Variants of a nanobody against a Streptomyces nucleotidyltransferase domain protein

The target is a Streptomyces protein containing a polymerase beta nucleotidyltransferase domain, and the sequence used may cover just one domain. The binding site comprises a hydrophobic strand and neighbouring helices and loops bearing nonpolar, polar and charged side chains.

Target sequence: MPYVEQILDQVLTCCSVNLTEVQLHVFGSAIKPDNRQPKDVDILLVYREGNLSLAHDICDRIRSLVTYPPIDILALSLEEERETNFIEGVNAKRFWPSEDAAN

Starting nanobody: QGQLVESGGGLVQPGGSLRLSCADAGSSSGYTILAWYRQAPGKERELVARILDNGDIGYADFVKGRFTISRDNAKSTLYLQMNSLKPEDTAMYYCARLDVGYLGSIMYWGQGTRVTVSA

Residues are numbered sequentially along each chain, not by an antibody scheme, and every change is in the binder. All structures and binding effects are computed predictions, not measurements.

Trial 1. Changing Leu98 to Trp in CDR3 sends computed binding sharply down. The leucine rests against target Glu80, whereas the variant cannot be placed reliably on the target, leaving the cause unclear.

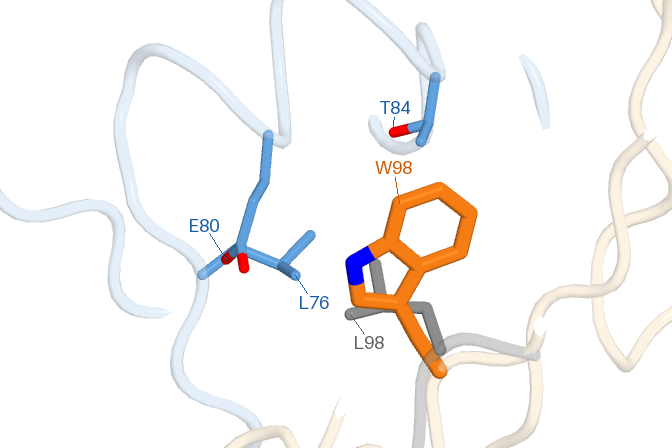
Leu98 to Trp, overlaid on the earlier pose near target Leu76, Glu80 and Thr84, with the old side chain gray, the new orange and target residues blue. Each close-up shows one of several predicted models, with close polar atoms joined by dashes; the discussion ignores those that don't recur across predictions.

Trial 2. Asn54 to His in CDR2 and Leu103 to Ser in CDR3 give a much poorer predicted binder. Originally, Asn54 hydrogen-bonds to the backbone of target Gly89, while Leu103 lies against target His56 and hydrogen-bonds to it through its own backbone. The variant has no dependable pose, and either change could be responsible.

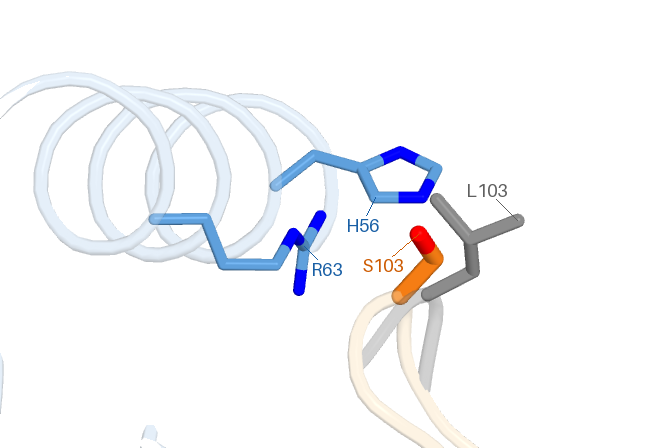
Leu103 to Ser beside target His56 and Arg63.

Trial 3. With Leu52 to Tyr in CDR2, computed binding goes down steeply. The leucine sits against target Phe86 and Gly89. The variant's placement is uncertain, but a rigid phenol ring may fit this spot less well.

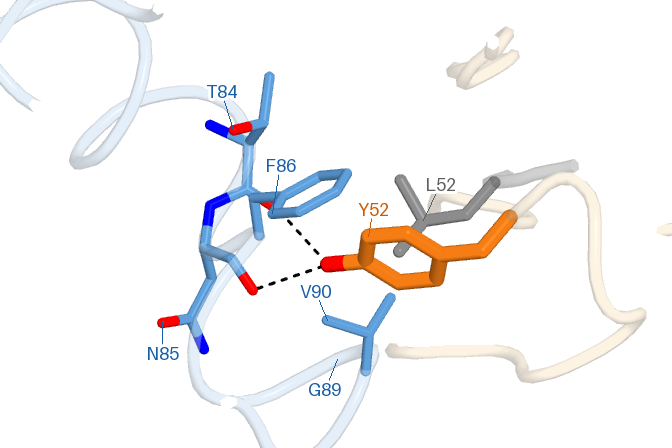
Binder Leu52 to Tyr near target Phe86, Gly89 and Val90.

Trial 4. Gly104 to Asp in CDR3 makes a far poorer predicted binder. The glycine grazes target Leu52, His56 and Ala75, and no reliable complex emerges with aspartate. There may be little room here for a charged side chain.

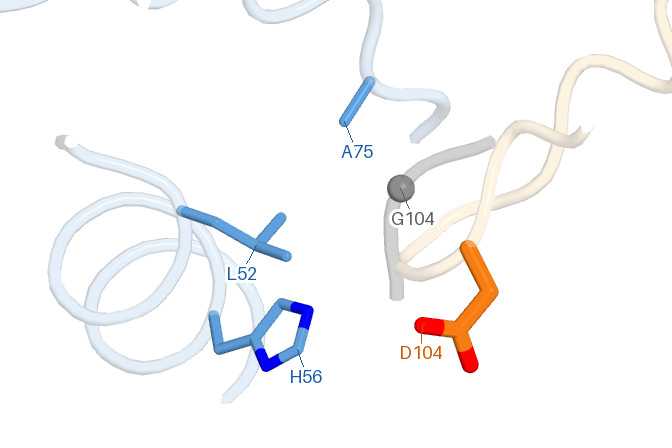
Gly104 to Asp among target Leu52, His56 and Ala75.

Trial 5. Asn54 to His alone takes computed binding far down. The hydrogen bond to the backbone of target Gly89 disappears, and histidine finds no lasting contact, suggesting that its ring cannot stand in for the amide. This change could by itself account for trial 2.

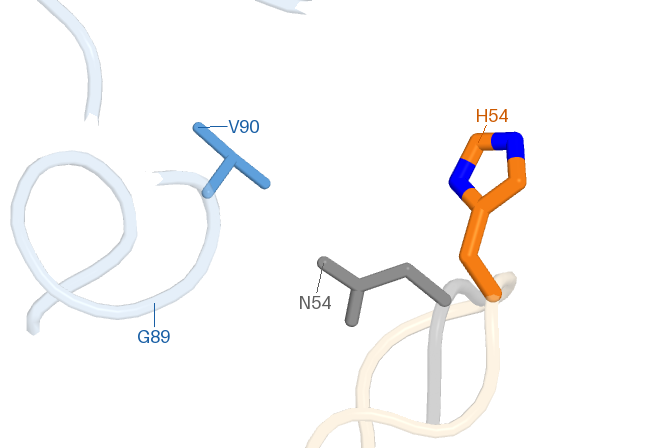
Asn54 to His beside target Gly89 and Val90.

Trial 6. Val100 to Phe in CDR3 yields a much poorer predicted binder. Valine nestles against target Leu74 and Leu76 on the strand. The variant lacks a trustworthy pose, perhaps because the ring is too large for that fit.

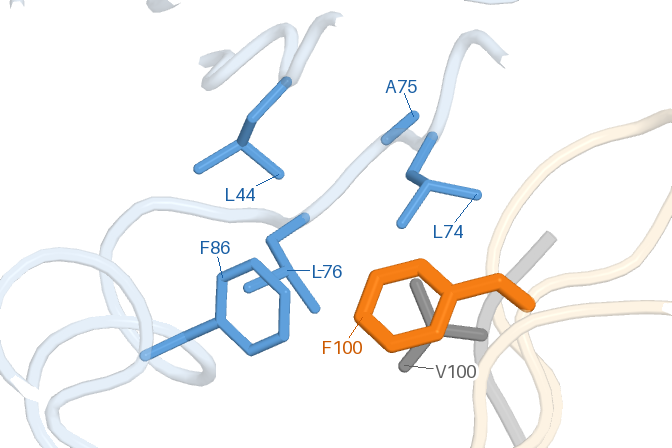
Val100 to Phe near target Leu74, Leu76 and Phe86.

Trial 7. When Arg50 to Ser in CDR2 accompanies Gly101 to Ala in CDR3, computed binding goes down greatly. Arg50 ordinarily hydrogen-bonds to the backbone of target Thr84 and Asn85, and Gly101 pairs backbone to backbone with target Ala75. Serine probably lacks arginine's reach, but the new pose is unresolved and neither change is isolated.

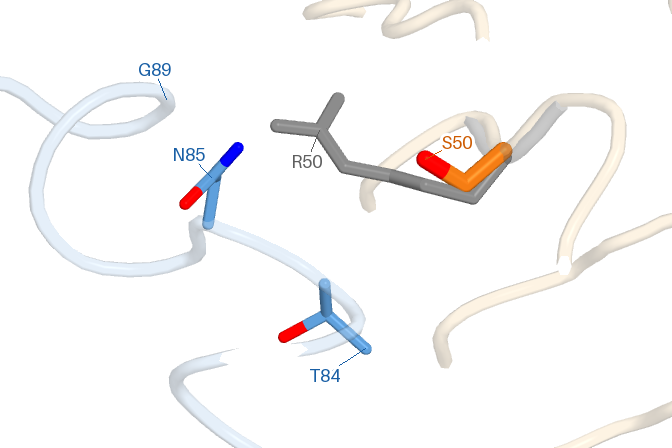
Arg50 to Ser, overlaid on the earlier pose near target Thr84, Asn85 and Gly89.

Trial 8. Tyr31 to Trp in CDR1 leaves computed binding about the same. Tryptophan keeps tyrosine's contacts with target Leu74 and Phe86 and adds target Phe27 and Val90, but binder Tyr102 loses its backbone hydrogen bond with target Ile73. The gain and loss may cancel, and the change is not kept.

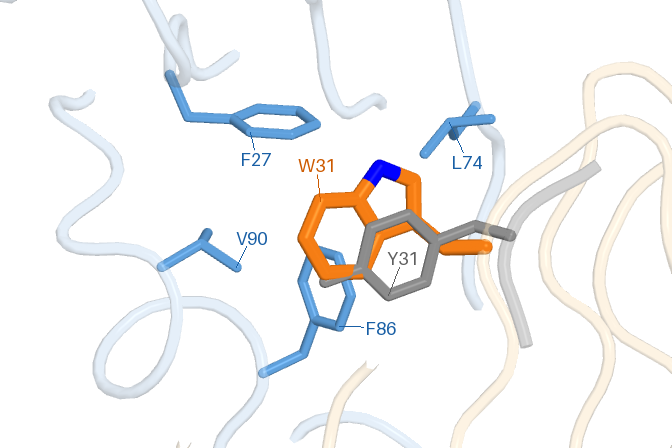
Tyr31 to Trp among target Phe27, Leu74, Phe86 and Val90.

Trial 9. Asp56 to Asn in CDR2 and Ile106 to Glu in CDR3 give a comparable predicted binder. Binder residue 56 touches target Gly89 in either form, and residue 106 makes no persistent target contact in either. The starting nanobody remains the best design so far.

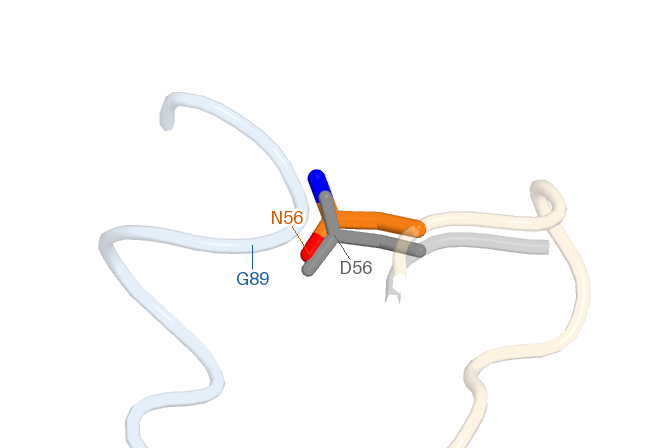
Binder Asp56 to Asn beside target Gly89.

Trial 10. After Gly104 to Glu and Ser105 to His, both in CDR3, computed binding goes sharply down. The glycine skims target Leu52, His56 and Ala75, and the serine hydrogen-bonds to target Glu80. The variant has no well-defined placement, and either larger side chain might crowd the loop.

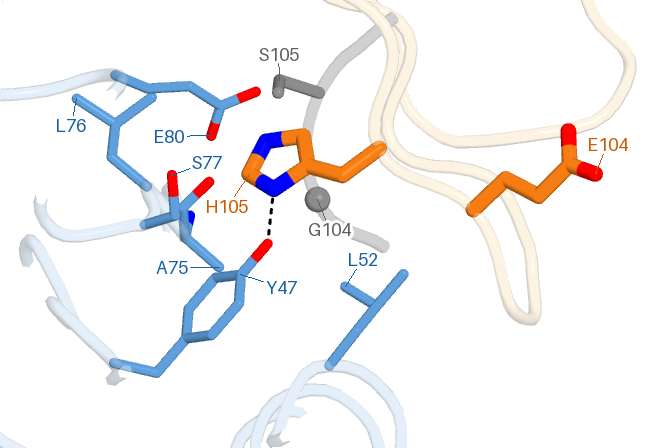
Gly104 to Glu and Ser105 to His near target Leu52, Ala75 and Glu80.

Trial 11. Combining Asp56 to Asn with Leu98 to Trp produces a better predicted binder, and both changes are carried forward. Asn56 still touches target Gly89, while Trp98 meets target Thr84 in place of leucine's contact with target Glu80. Given trials 1 and 9, the benefit appears to depend on the combination, which the contacts do not explain.

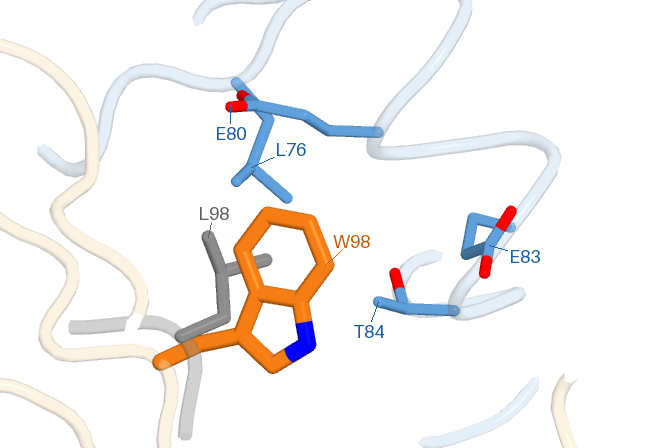
Leu98 to Trp near target Leu76, Glu80, Glu83 and Thr84.

Trial 12. With Gly101 to Thr in CDR3, computed binding goes up, making this the best design so far. The backbone hydrogen bond with target Ala75 persists, and no new contact accounts for the gain. Threonine's branched side chain may favor the extended backbone that pairs with the target strand.

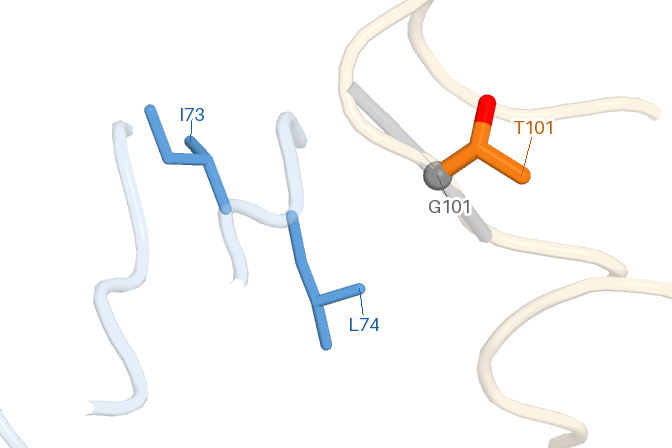
Gly101 to Thr beside target Ile73 and Leu74.

Trial 13. Arg50 to Tyr with Trp98 to Tyr makes a far poorer predicted binder. In the best design so far, Arg50 bonds to the backbone of target Thr84 and Asn85, and Trp98 lies against target Glu80 and Thr84. Tyrosine may reproduce neither role, though the variant's pose is uncertain and the effects cannot be separated.

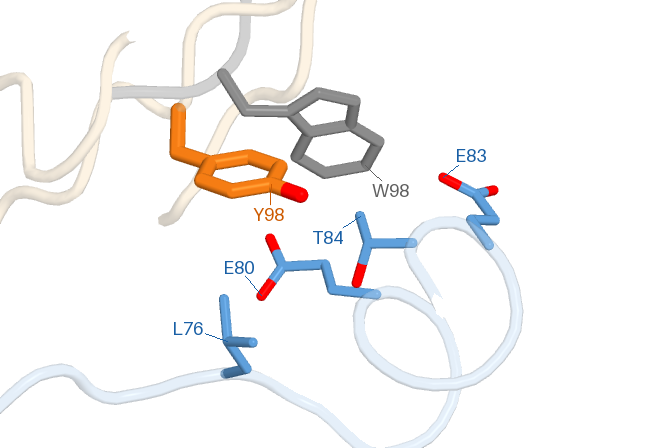
Trp98 to Tyr near target Leu76, Glu80, Glu83 and Thr84.

Trial 14. Leu52 to His together with Leu103 to Ser drives computed binding far down. Binder Leu52 covers target Phe86 and Gly89, and binder Leu103 leans on target His56. No convincing complex is modelled afterwards, and polar replacements plausibly weaken packing at one or both sites.

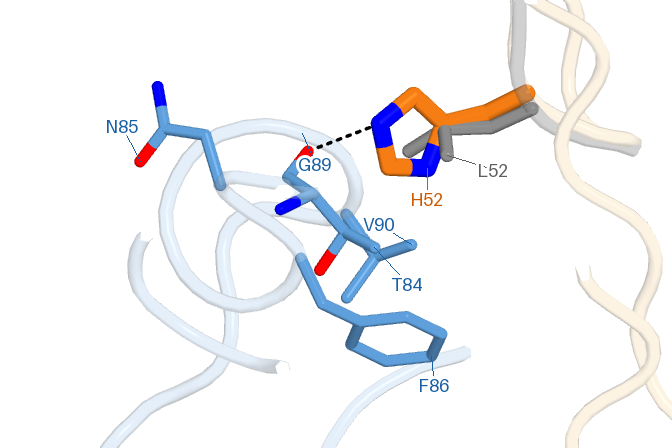
Binder Leu52 to His near target Phe86, Gly89 and Val90.

Trial 15. Tyr31 to His plus Asn56 to Tyr results in a much poorer predicted binder. Tyr31 contacts target Leu74 and Phe86, and Asn56 contacts target Gly89, but the variant cannot be positioned with confidence. Histidine may cover the hydrophobic patch poorly, or the new tyrosine may be too bulky.

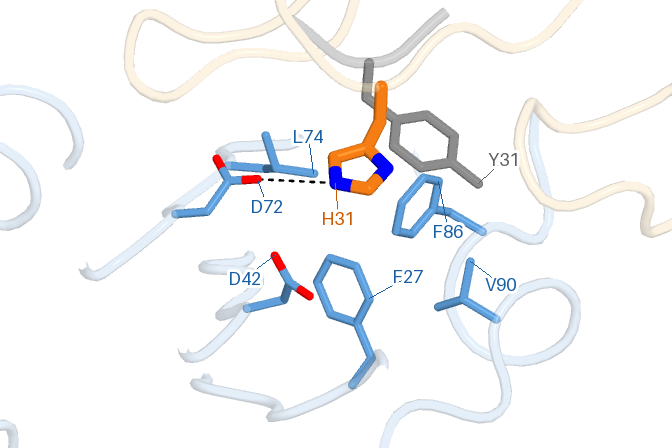
Tyr31 to His among target Phe27, Leu74, Phe86 and Val90.

Trial 16. On changing Met107 to Arg in CDR3, computed binding goes up, and the change is kept. Methionine has no stable target contact, whereas arginine forms a salt bridge with target Glu83. Binder Trp98 also gains contacts with target Leu76 and Glu83, so charge pairing and closer packing may both contribute.

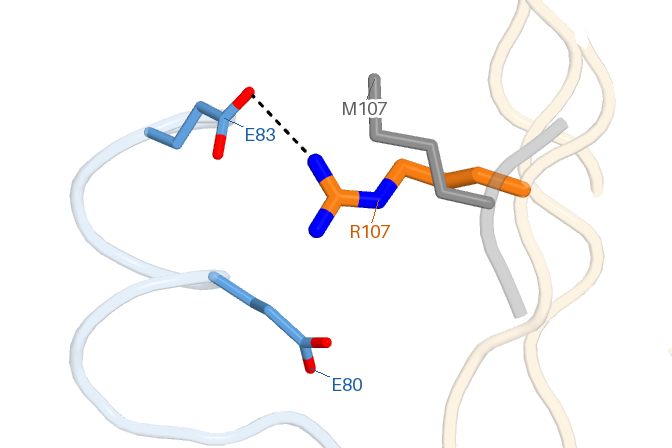
Met107 to Arg beside target Glu80 and Glu83.

Trial 17. Trp98 to Tyr and Val100 to Thr bring computed binding steeply down. Tyr98 retains target Leu76, Glu80 and Thr84 but loses Glu83, while Thr100 retains target Leu74 and trades Leu76 for Ile73. Binder Ile33 gains contact with target Leu76, but packing is lost between binder Tyr31 and target Leu74 and between binder Tyr37 and target Glu83. Binder Thr101 also loses its backbone bond with target Ala75, suggesting that one or both changes shift the interface.

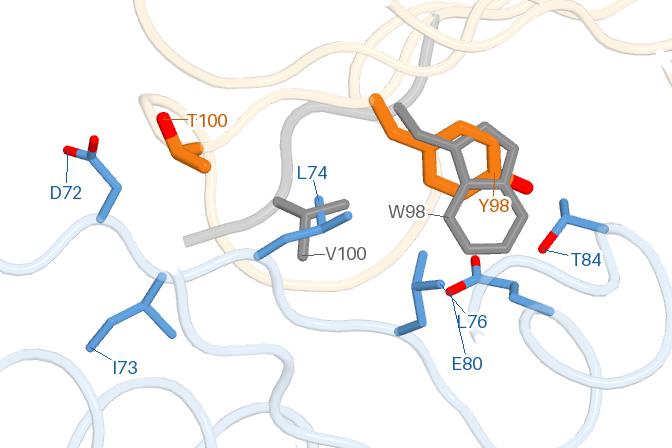
Trp98 to Tyr and Val100 to Thr near target Ile73, Leu74, Leu76, Glu80 and Thr84, with the old binder overlaid on the new pose.

The overall best design, from trial 16, carries Asp56 to Asn, Leu98 to Trp, Gly101 to Thr and Met107 to Arg. It is a far better predicted binder than the start, with a confidently modelled interface.

Final sequence: QGQLVESGGGLVQPGGSLRLSCADAGSSSGYTILAWYRQAPGKERELVARILDNGNIGYADFVKGRFTISRDNAKSTLYLQMNSLKPEDTAMYYCARWDVTYLGSIRYWGQGTRVTVSA

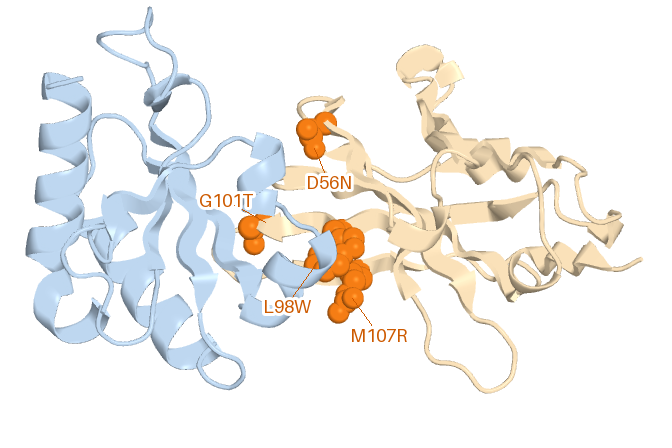
The final complex, with the target pale blue, the binder pale orange and side chains differing from the start as orange spheres.

The predictions favor a CDR3 that pairs with the target strand, with binder Thr101 and Tyr102 making backbone hydrogen bonds to target Ala75 and Ile73. Around target Leu74, Leu76 and Phe86, they favor a large aromatic residue at binder position 31 and aliphatic side chains at 33, 52 and 100. The target's acidic helix suits binder Trp98, accompanied by Asn56 in CDR2, along with a positive charge at 107 and hydrogen bonds from Ser105 and framework Tyr37. Binder Arg50 and Asn54 supply polar groups for the target backbone, and binder Leu103 covers target His56.

The predictions disfavor the aromatic replacements tried at binder positions 52 and 100, histidine at 54 and an acidic residue in place of Gly104. Replacing Arg50, Leu103 or Trp98 also warrants caution, although those changes are tested only in pairs.